Q: The target is UPF0235 protein DCC88_12270 from Spirobacillus cienkowskii: MTIPTTIKIKVTTRAKTEKIKQEVLPDNSIFLRVYVTAPPEDGKANDAVIKLIAKSFGVSKSSVSIIKGQTSREKVLEIK

The starting antibody Fv, numbered sequentially along each chain, is: VH: QVQLVQSGGEVKKPGASVKVSCKASGYLSDIYAISWVRQAPGQGLEWMGWIDPSDDKGKYAQKVQGRVSMTIDTHTSTANMELRSLRSDDTAVYYCAKLLILLLRSGKTYQMDVWGQGTTVTVSS VL: DVVMTQSPLSLPVTLGQPASISCRSSQSLVDSNGNNQLSWFQQRPGQSPRRLIYKASNRASGVPDRFSGSGSGTDFTLKISRVEAEDVGVYYCMQTLQLPLTFGGGTKVEIK

Backbone model:
Amino acid sequence: MTIPTTIKIKVTTRAKTEKIKQEVLPDNSIFLRVYVTAPPEDGKANDAVIKLIAKSFGVSKSSVSIIKGQTSREKVLEIK
Amino acid sequence: QVQLVQSGGEVKKPGASVKVSCKASGYLSDIYAISWVRQAPGQGLEWMGWIDPSDDKGKYAQKVQGRVSMTIDTHTSTANMELRSLRSDDTAVYYCAKLLILLLRSGKTYQMDVWGQGTTVTVSS
Amino acid sequence: DVVMTQSPLSLPVTLGQPASISCRSSQSLVDSNGNNQLSWFQQRPGQSPRRLIYKASNRASGVPDRFSGSGSGTDFTLKISRVEAEDVGVYYCMQTLQLPLTFGGGTKVEIK
Repeated sequence: MTIPTTIKIKVTTRAKTEKIKQEVLPDNSIFLRVYVTAPPEDGKANDAVIKLIAKSFGVSKSSVSIIKGQTSREKVLEIK
Repeated sequence: QVQLVQSGGEVKKPGASVKVSCKASGYLSDIYAISWVRQAPGQGLEWMGWIDPSDDKGKYAQKVQGRVSMTIDTHTSTANMELRSLRSDDTAVYYCAKLLILLLRSGKTYQMDVWGQGTTVTVSS
Repeated sequence: DVVMTQSPLSLPVTLGQPASISCRSSQSLVDSNGNNQLSWFQQRPGQSPRRLIYKASNRASGVPDRFSGSGSGTDFTLKISRVEAEDVGVYYCMQTLQLPLTFGGGTKVEIK
């Protein structure tokens, strides 16, 4: 059994293109800025975030879950 | 699904240079880079190096240090590897592969998942 | 550099029988999150490598469940529960804990 990777992200919805950027904070902690074209409504942005992260990390969508911040632009993901 | 498509095979003489290109279909993001691996005929896999787009720093395998240059153009999603001063023992299939930078509580680790189709470089006199 | 040692170098197997490949690292592959940073790749004849397993035991998308990975620290195993004809090829382990990335020498699986 592996231990899942936990990643903090900030989501921008209705972006012109999908992309992920790495950010390093002054305390050397790391988070990802995640840009999706989907609107925020009806879980569409969350679905797009999960798809984009899974594609980028080379894992199945079922390996990616939002464990905190379901309705917030600041989220915590778990990646198995 | 990210796909990596490499340039065609090449035949070179000793002392020449070769440039192999690798185009990613899809997006190129700050959390991954293109890494290069080669395989001599009948031999195993040898990691050659990479350029991390987040800091523009490269790390090359010692055997090719000084002879190799790697670049990545995020606008075109294209990576290039140039190997100079070719020798017969540089004959190999050259692969690009997606190298994901995985964030940890302390530091980073890596994942290599998608590989290009390979580019055969033959160095003969 | 982390040295990766595979055994056996050649593994003839009978169709439908299990196969087991060993990989050993010169240092622990456990990362700061407690995960073992070890991947397994399959290279079929004439093809590029394909990832089978990551983090020692996670199957990559689309990999049949007859492939399983196990082990921790410095000792790792890839198992094929029932070898099929399409499983012929060379299998490599690779550590993903630190640069430079390093591979095992490979294990050639063939049907006898």

A: All structures and binding outcomes here are computed, not measured.

Q: What do the heavy-chain substitutions H:p.Ser29Thr, H:p.Ile31Ser and H:p.Lys108Leu do? H:Ser29 grazes target Ile20, H:Ile31 rests against target Ile20 and Phe57, and H:Lys108 has no stable contact.

A: Predicted affinity decreases, and no reliable pose emerges. Losing the hydrophobic isoleucine may contribute. The starting Fv remains the working design.

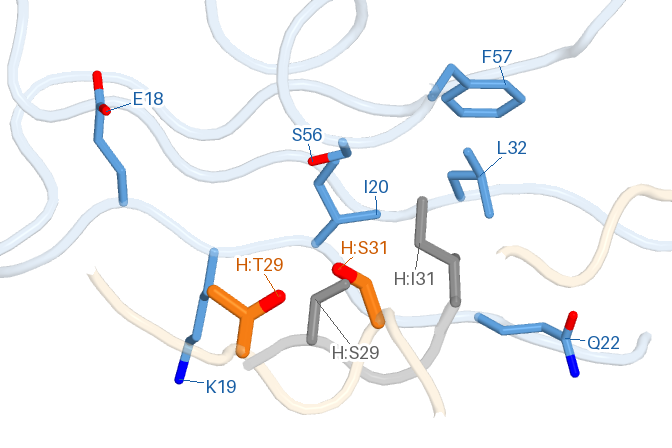
H:p.Ile31Ser and H:p.Ser29Thr, old side chains gray and new orange, near target Ile20 and Phe57 in blue. In every panel, a dashed line is a polar contact in that particular model; only those that persist from model to model count as bonds in the text.

Q: What about H:p.Tyr27Ile, H:p.Ser54Tyr and the light chain's L:p.Asn58Gln? H:Tyr27 touches target Leu52 and Lys55 and hydrogen-bonds to Ser56, L:Asn58 bonds to target Thr2, and H:Ser54 lacks a regular partner.

A: This mutant is predicted to weaken binding and is dropped. Its placement is uncertain, but both hydrogen bonds are at risk.

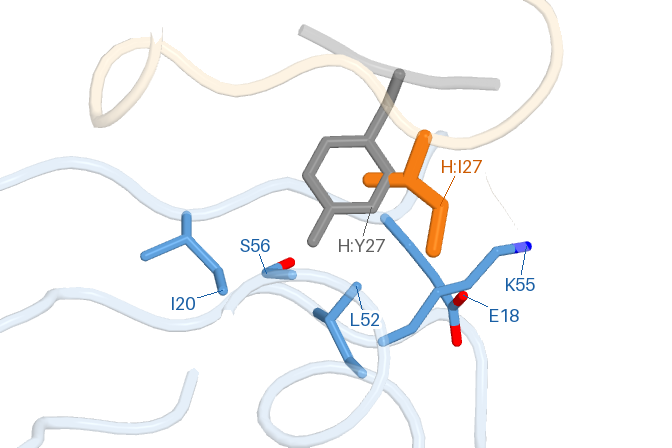
H:p.Tyr27Ile near target Leu52, Lys55 and Ser56.

Q: And H:p.Asp30Asn with H:p.Leu100Tyr, where the originals touch target Lys21 and Phe57, respectively?

A: The pair is predicted to be harmful, with no dependable pose. Removing a charge near lysine or crowding the phenylalanine could be responsible.

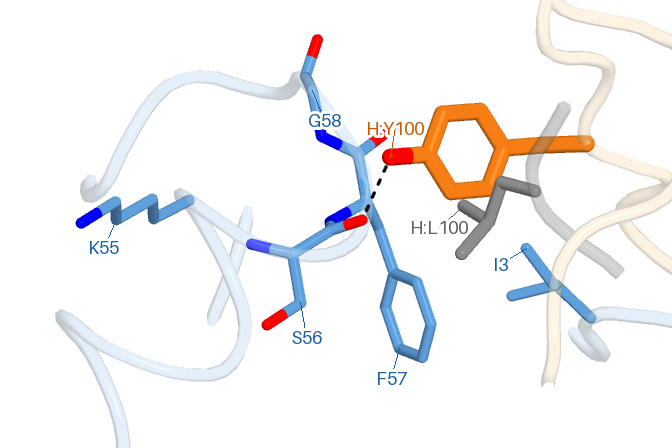
H:p.Leu100Tyr near target Ser56 and Phe57.

Q: How do L:p.Gly34Ala and L:p.Tyr54Lys fare? L:Gly34 brushes target Ile3, while L:Tyr54 lies against target Val59 and hydrogen-bonds to the Lys80 backbone.

A: Predicted affinity falls. The geometry is unresolved, though a flexible, charged lysine seems a poor replacement for the aromatic ring and its hydroxyl.

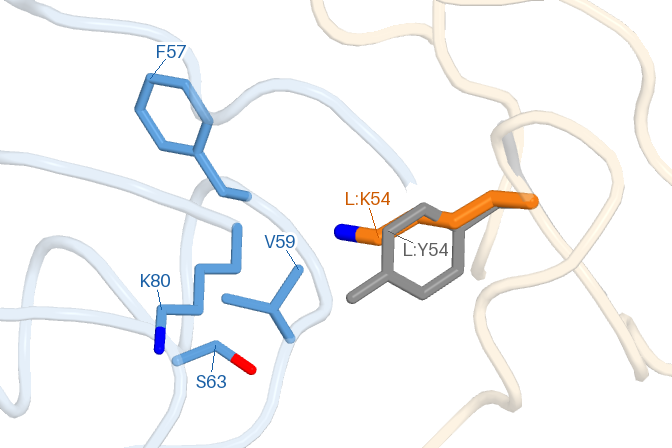
L:p.Tyr54Lys near target Val59 and Lys80.

Q: What follows from H:p.Tyr32Glu, H:p.Ile101Val and H:p.Leu103Lys? H:Tyr32 has no lasting contact, H:Ile101 grazes target Gln22, and H:Leu103 meets target Ile30.

A: Predicted affinity increases greatly, making this the working design. H:Glu32 hydrogen-bonds to target Ser56, while H:Tyr27 releases target Ser56 and Leu52. H:Val101 and H:Lys103 keep their predecessors' contacts. A carboxylate suits a serine hydroxyl, but no single substitution can be credited.

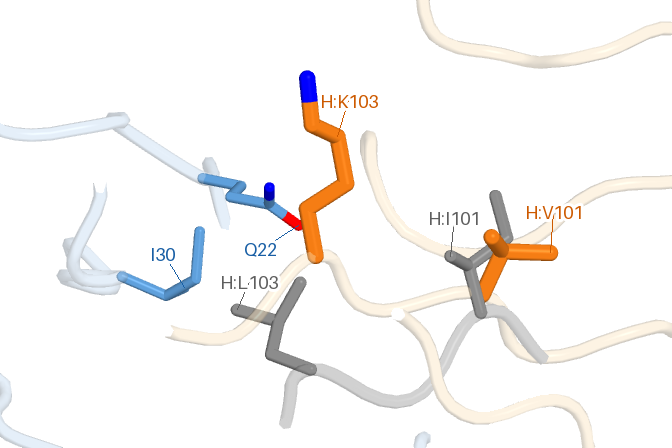
H:p.Leu103Lys and H:p.Ile101Val near target Gln22 and Ile30.

Q: What of H:p.Ser29Phe and H:p.Asp113Thr? H:Ser29 now sits against target Ile20, and H:Asp113 skims target Phe57 and Gly58.

A: They are predicted to weaken binding severely, leaving no trustworthy pose. Phenylalanine may be too large for the serine's space.

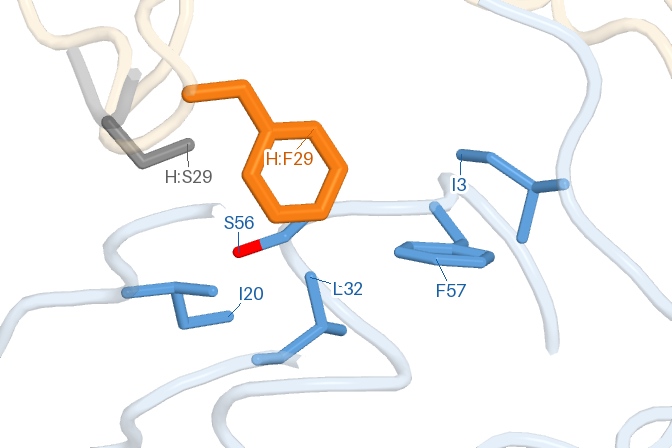
H:p.Ser29Phe near target Ile20 and Leu32.

Q: And H:p.Tyr27Ile with L:p.Thr96Ile? Neither position consistently contacts the target in the working design.

A: Predicted affinity increases, and both are kept. H:Ile27 reaches target Thr17, while L:Ile96 stays unengaged. H:Ser29 and H:Lys98 gain hydrogen bonds to the target backbone at Ile20 and Lys55, and H:Arg105 settles against target Pro26. The tyrosine may be dispensable now that H:Glu32 holds target Ser56, although its earlier replacement also came with different substitutions.

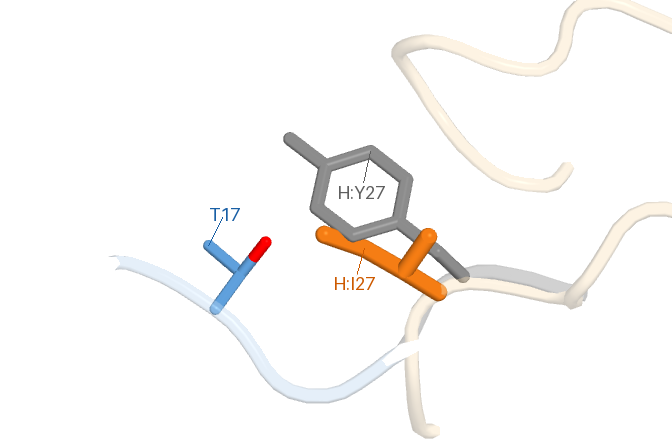
H:p.Tyr27Ile near target Thr17.

Q: What do L:p.Asn33Asp and L:p.Ser61Arg do? The originals only brush target Ile3 and Ser60, respectively.

A: They are predicted to be very harmful. L:Asp33 still brushes target Ile3, L:Arg61 finds no stable partner, and H:Arg105 loses contacts with target Pro26 and Asn28. The small local changes do not explain so large an effect.

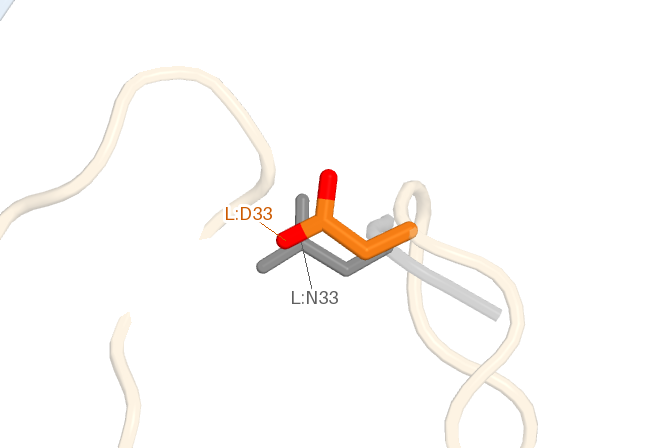
L:p.Asn33Asp, with no target residue close enough to draw.

Q: How about H:p.Leu104Arg, H:p.Arg105Tyr and L:p.Ser57Thr? H:Leu104 touches target Asn28 and Ile30, H:Arg105 hydrogen-bonds to target Pro26 and Asn28, and L:Ser57 grazes target Met1 and Thr2.

A: Predicted affinity drops sharply, and the pose shifts. H:Arg104 bonds to the target's Asn28 backbone, H:Tyr105 moves to target Met1, Pro4 and Ile30, and L:Thr57 disengages. Losing H:Arg105's hold on the target loop is a plausible cause.

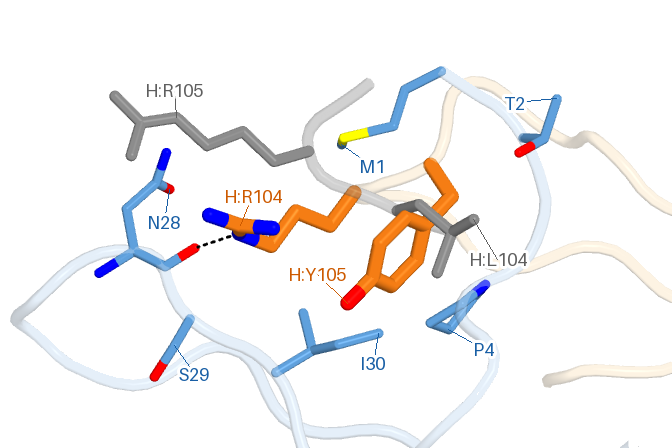
H:p.Arg105Tyr and H:p.Leu104Arg near target Pro4, Asn28 and Ile30.

Q: And H:p.Leu100Val with L:p.Ser57Gly? The leucine leans on target Phe57, and the serine skims target Met1 and Thr2.

A: This mutant is predicted to weaken binding greatly. H:Val100 still reaches target Phe57, L:Gly57 loses touch, and H:Arg105 sheds loop contacts. The shorter valine might reseat the heavy chain's third binding loop, CDR-H3.

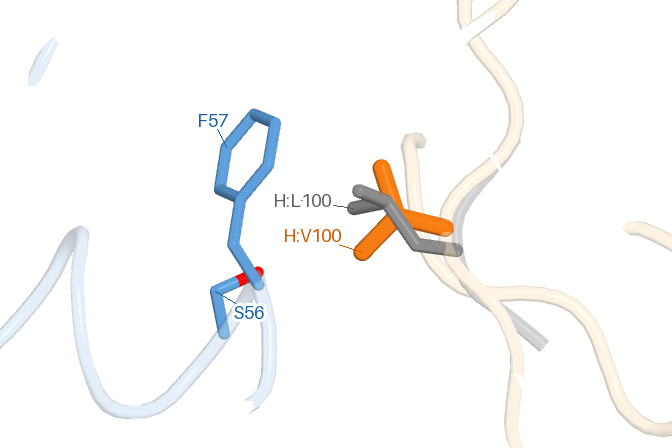
H:p.Leu100Val near target Ser56 and Phe57.

Q: What about H:p.Leu102Thr, H:p.Lys103Leu and H:p.Asp113Tyr? H:Leu102 touches target Phe57, H:Lys103's backbone hydrogen-bonds to target Gln22, and H:Asp113 meets target Gly58.

A: Predicted affinity decreases steeply, without a credible pose. Smaller, polar threonine may cover the phenylalanine poorly.

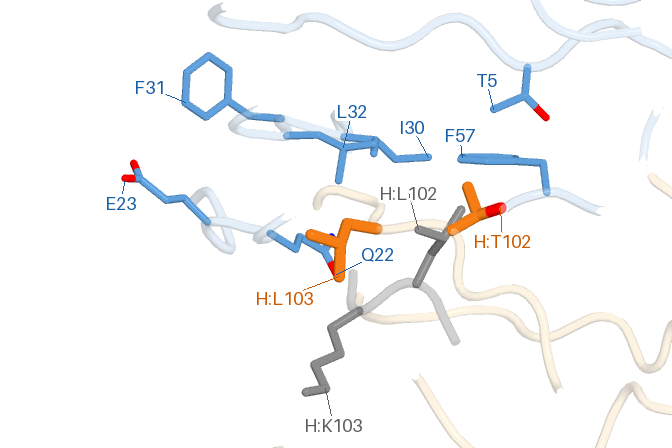
H:p.Leu102Thr and H:p.Lys103Leu near target Gln22, Ile30 and Phe57.

Q: What if only H:p.Leu102Thr and H:p.Lys103Leu are made, at those same contacts with target Phe57 and Gln22?

A: The pair is also predicted to be very harmful, and the pose stays undefined. The loss therefore does not require H:p.Asp113Tyr.

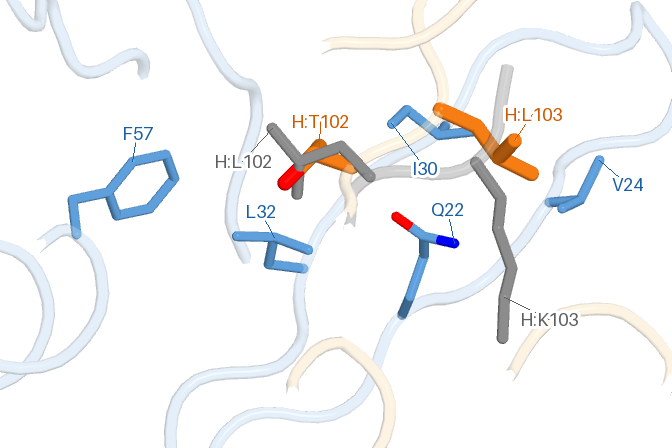
H:p.Lys103Leu and H:p.Leu102Thr near target Gln22, Val24 and Phe57.

Q: How do H:p.Ile27Ser and L:p.Gly34Trp fare? The isoleucine contacts target Thr17, and the glycine grazes target Ile3.

A: Predicted affinity falls markedly. The pose moves, H:Ser27 loses contact, and L:Trp34 only brushes target Met1. H:Arg105 and H:Ser106 lose backbone hydrogen bonds to target Asn28. Either lost packing or added bulk could displace the antibody.

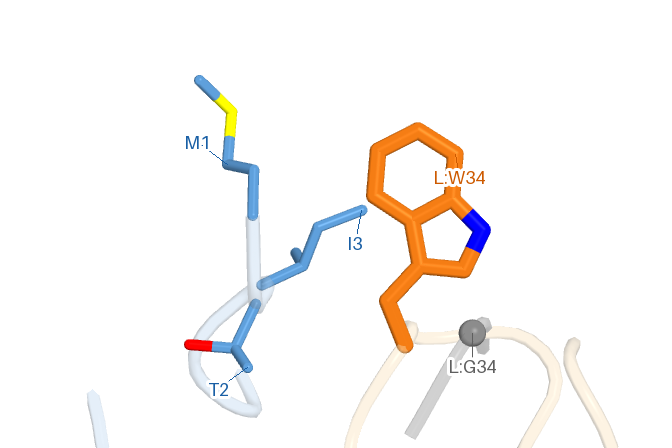
L:p.Gly34Trp near target Met1, Thr2 and Ile3.

Q: And H:p.Glu32Thr, H:p.Leu102Phe and H:p.Arg105Asp? H:Glu32 hydrogen-bonds to target Ser56, H:Leu102 touches target Phe57, and H:Arg105 holds target Pro26 and Asn28.

A: Together they are predicted to weaken binding substantially, and no clear pose forms. Threonine may not reach the serine, phenylalanine may crowd its neighbors, and aspartate's side chain cannot donate hydrogen bonds as arginine's does.

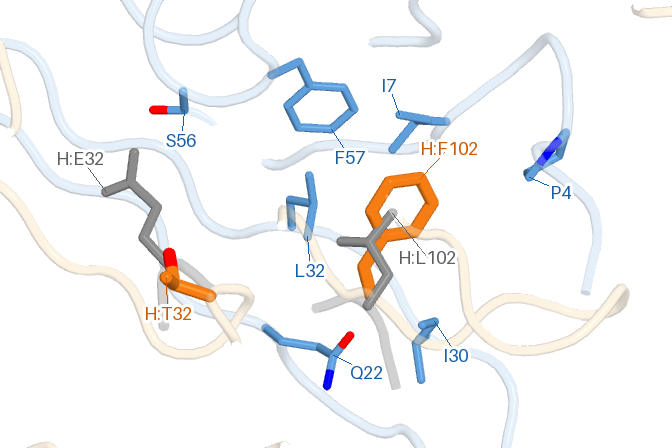
H:p.Leu102Phe and H:p.Glu32Thr near target Ser56 and Phe57.

Q: What of H:p.Lys103Leu with L:p.Asn58Asp? The originals hydrogen-bond to target Gln22 and Thr2, respectively.

A: The predicted harm is large. Both bonds survive, and H:Leu103 adds contact with target Val24, yet H:Arg105 and H:Ser106 lose backbone bonds to target Asn28. Both substitutions make the antibody more negative, which might matter, but the local contacts offer no explanation.

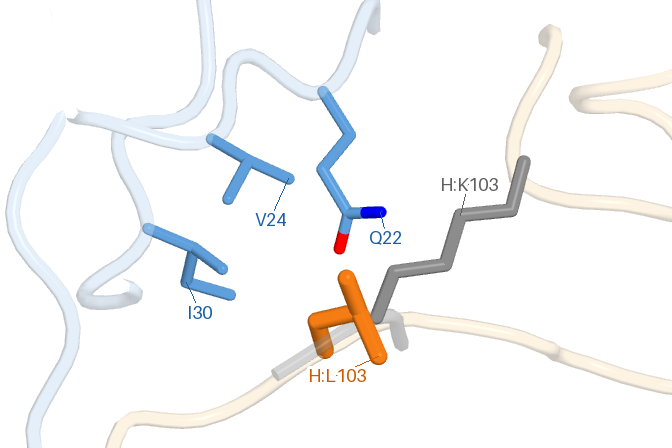
H:p.Lys103Leu near target Gln22, Val24 and Ile30.

Q: What about H:p.Leu104Arg with L:p.Ser61Asn? The leucine rests on target Asn28 and Ile30, and the serine skims target Ser60.

A: This pair is predicted to strengthen binding and joins the working design. H:Arg104 retains both contacts and hydrogen-bonds to the target's Asn28 backbone, while L:Asn61 nestles against target Ser60. H:Ile31 and H:Val101 also gain contacts with target Gln22. Arginine plausibly supplies both a nonpolar stem and a donor tip, suggesting that the earlier mutant containing it suffered from its other substitutions.

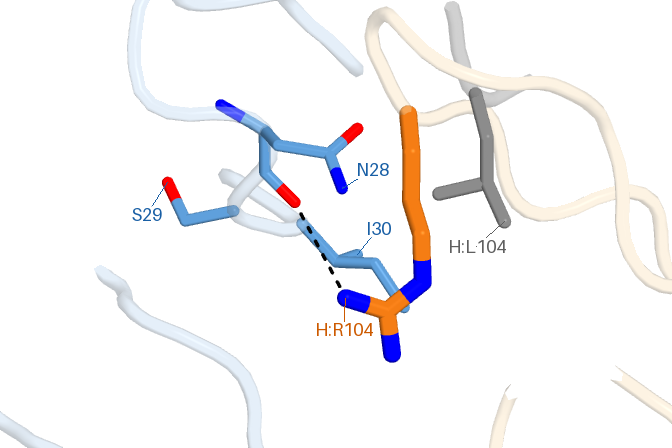
H:p.Leu104Arg near target Asn28, Ser29 and Ile30.

Q: And H:p.Ile31Gln with H:p.Leu102Tyr? H:Ile31 now touches target Ile20, Gln22 and Leu32, and H:Leu102 touches target Ile30 and Phe57.

A: Predicted affinity decreases greatly, with no settled pose. This largely hydrophobic patch probably disfavors larger, more polar side chains.

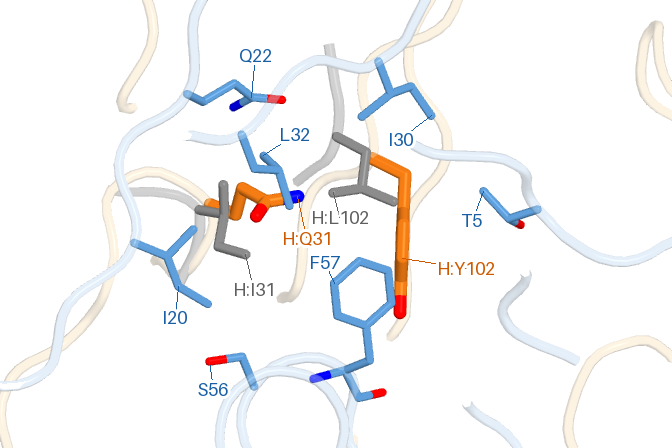
H:p.Ile31Gln and H:p.Leu102Tyr near target Ile20, Ile30, Leu32 and Phe57.

Q: What do H:p.Leu100Tyr, H:p.Arg104Asp and L:p.Asn61Ser do? H:Leu100 meets target Phe57, H:Arg104 holds target Asn28 and Ile30, and L:Asn61 touches target Ser60.

A: They are predicted to be very harmful, leaving the placement uncertain. Tyrosine may again crowd the phenylalanine, and aspartate would pair poorly with a backbone carbonyl.

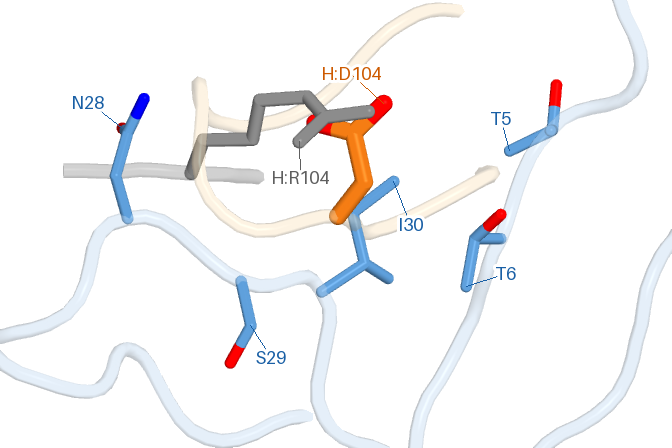
H:p.Arg104Asp near target Asn28, Ser29 and Ile30.

Q: Which design is best overall?

A: It carries H:p.Tyr27Ile, H:p.Tyr32Glu, H:p.Ile101Val, H:p.Leu103Lys, H:p.Leu104Arg, L:p.Ser61Asn and L:p.Thr96Ile. Its predicted affinity is far above the starting Fv's, and its interface is confidently modelled.

Its sequence is: VH: QVQLVQSGGEVKKPGASVKVSCKASGILSDIEAISWVRQAPGQGLEWMGWIDPSDDKGKYAQKVQGRVSMTIDTHTSTANMELRSLRSDDTAVYYCAKLLVLKRRSGKTYQMDVWGQGTTVTVSS VL: DVVMTQSPLSLPVTLGQPASISCRSSQSLVDSNGNNQLSWFQQRPGQSPRRLIYKASNRANGVPDRFSGSGSGTDFTLKISRVEAEDVGVYYCMQILQLPLTFGGGTKVEIK

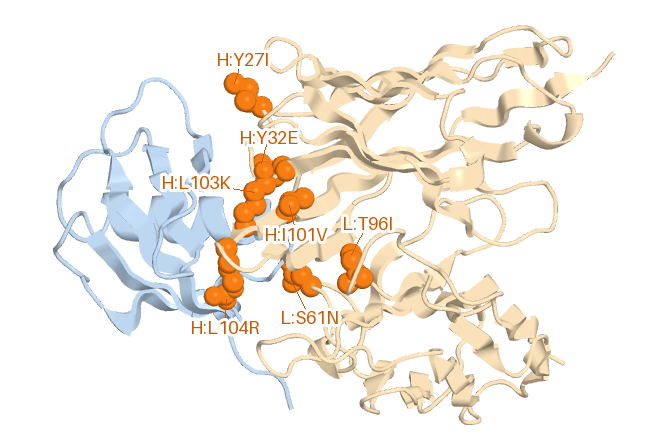
The whole complex, target pale blue and antibody pale orange, with substituted side chains as orange spheres.

Q: What does this target want from a binder?

A: The predictions favor medium-sized aliphatic side chains, H:Ile31, H:Leu100 and H:Leu102, over the target patch formed by Ile20, Ile30, Leu32 and Phe57.

Around it, they favor hydrogen-bonding partners. H:Ser29 and H:Asp30 follow the target strand from Ile20 to Gln22, H:Glu32 and H:Lys98 meet the target helix around Ser56, and H:Arg104, H:Arg105 and H:Ser106 hold the target loop at Pro26 and Asn28. On the light chain, L:Asn35 and L:Asn58 bond to the target's N-terminal segment, aromatic L:Tyr54 covers target Val59, and L:Asn61 meets target Ser60.

They disfavor polar or aromatic replacements at the hydrophobic patch, acidic replacements for the two arginines, and changes that loosen the hold on target Asn28. Every mutant combines substitutions, so these preferences for individual positions remain inferences.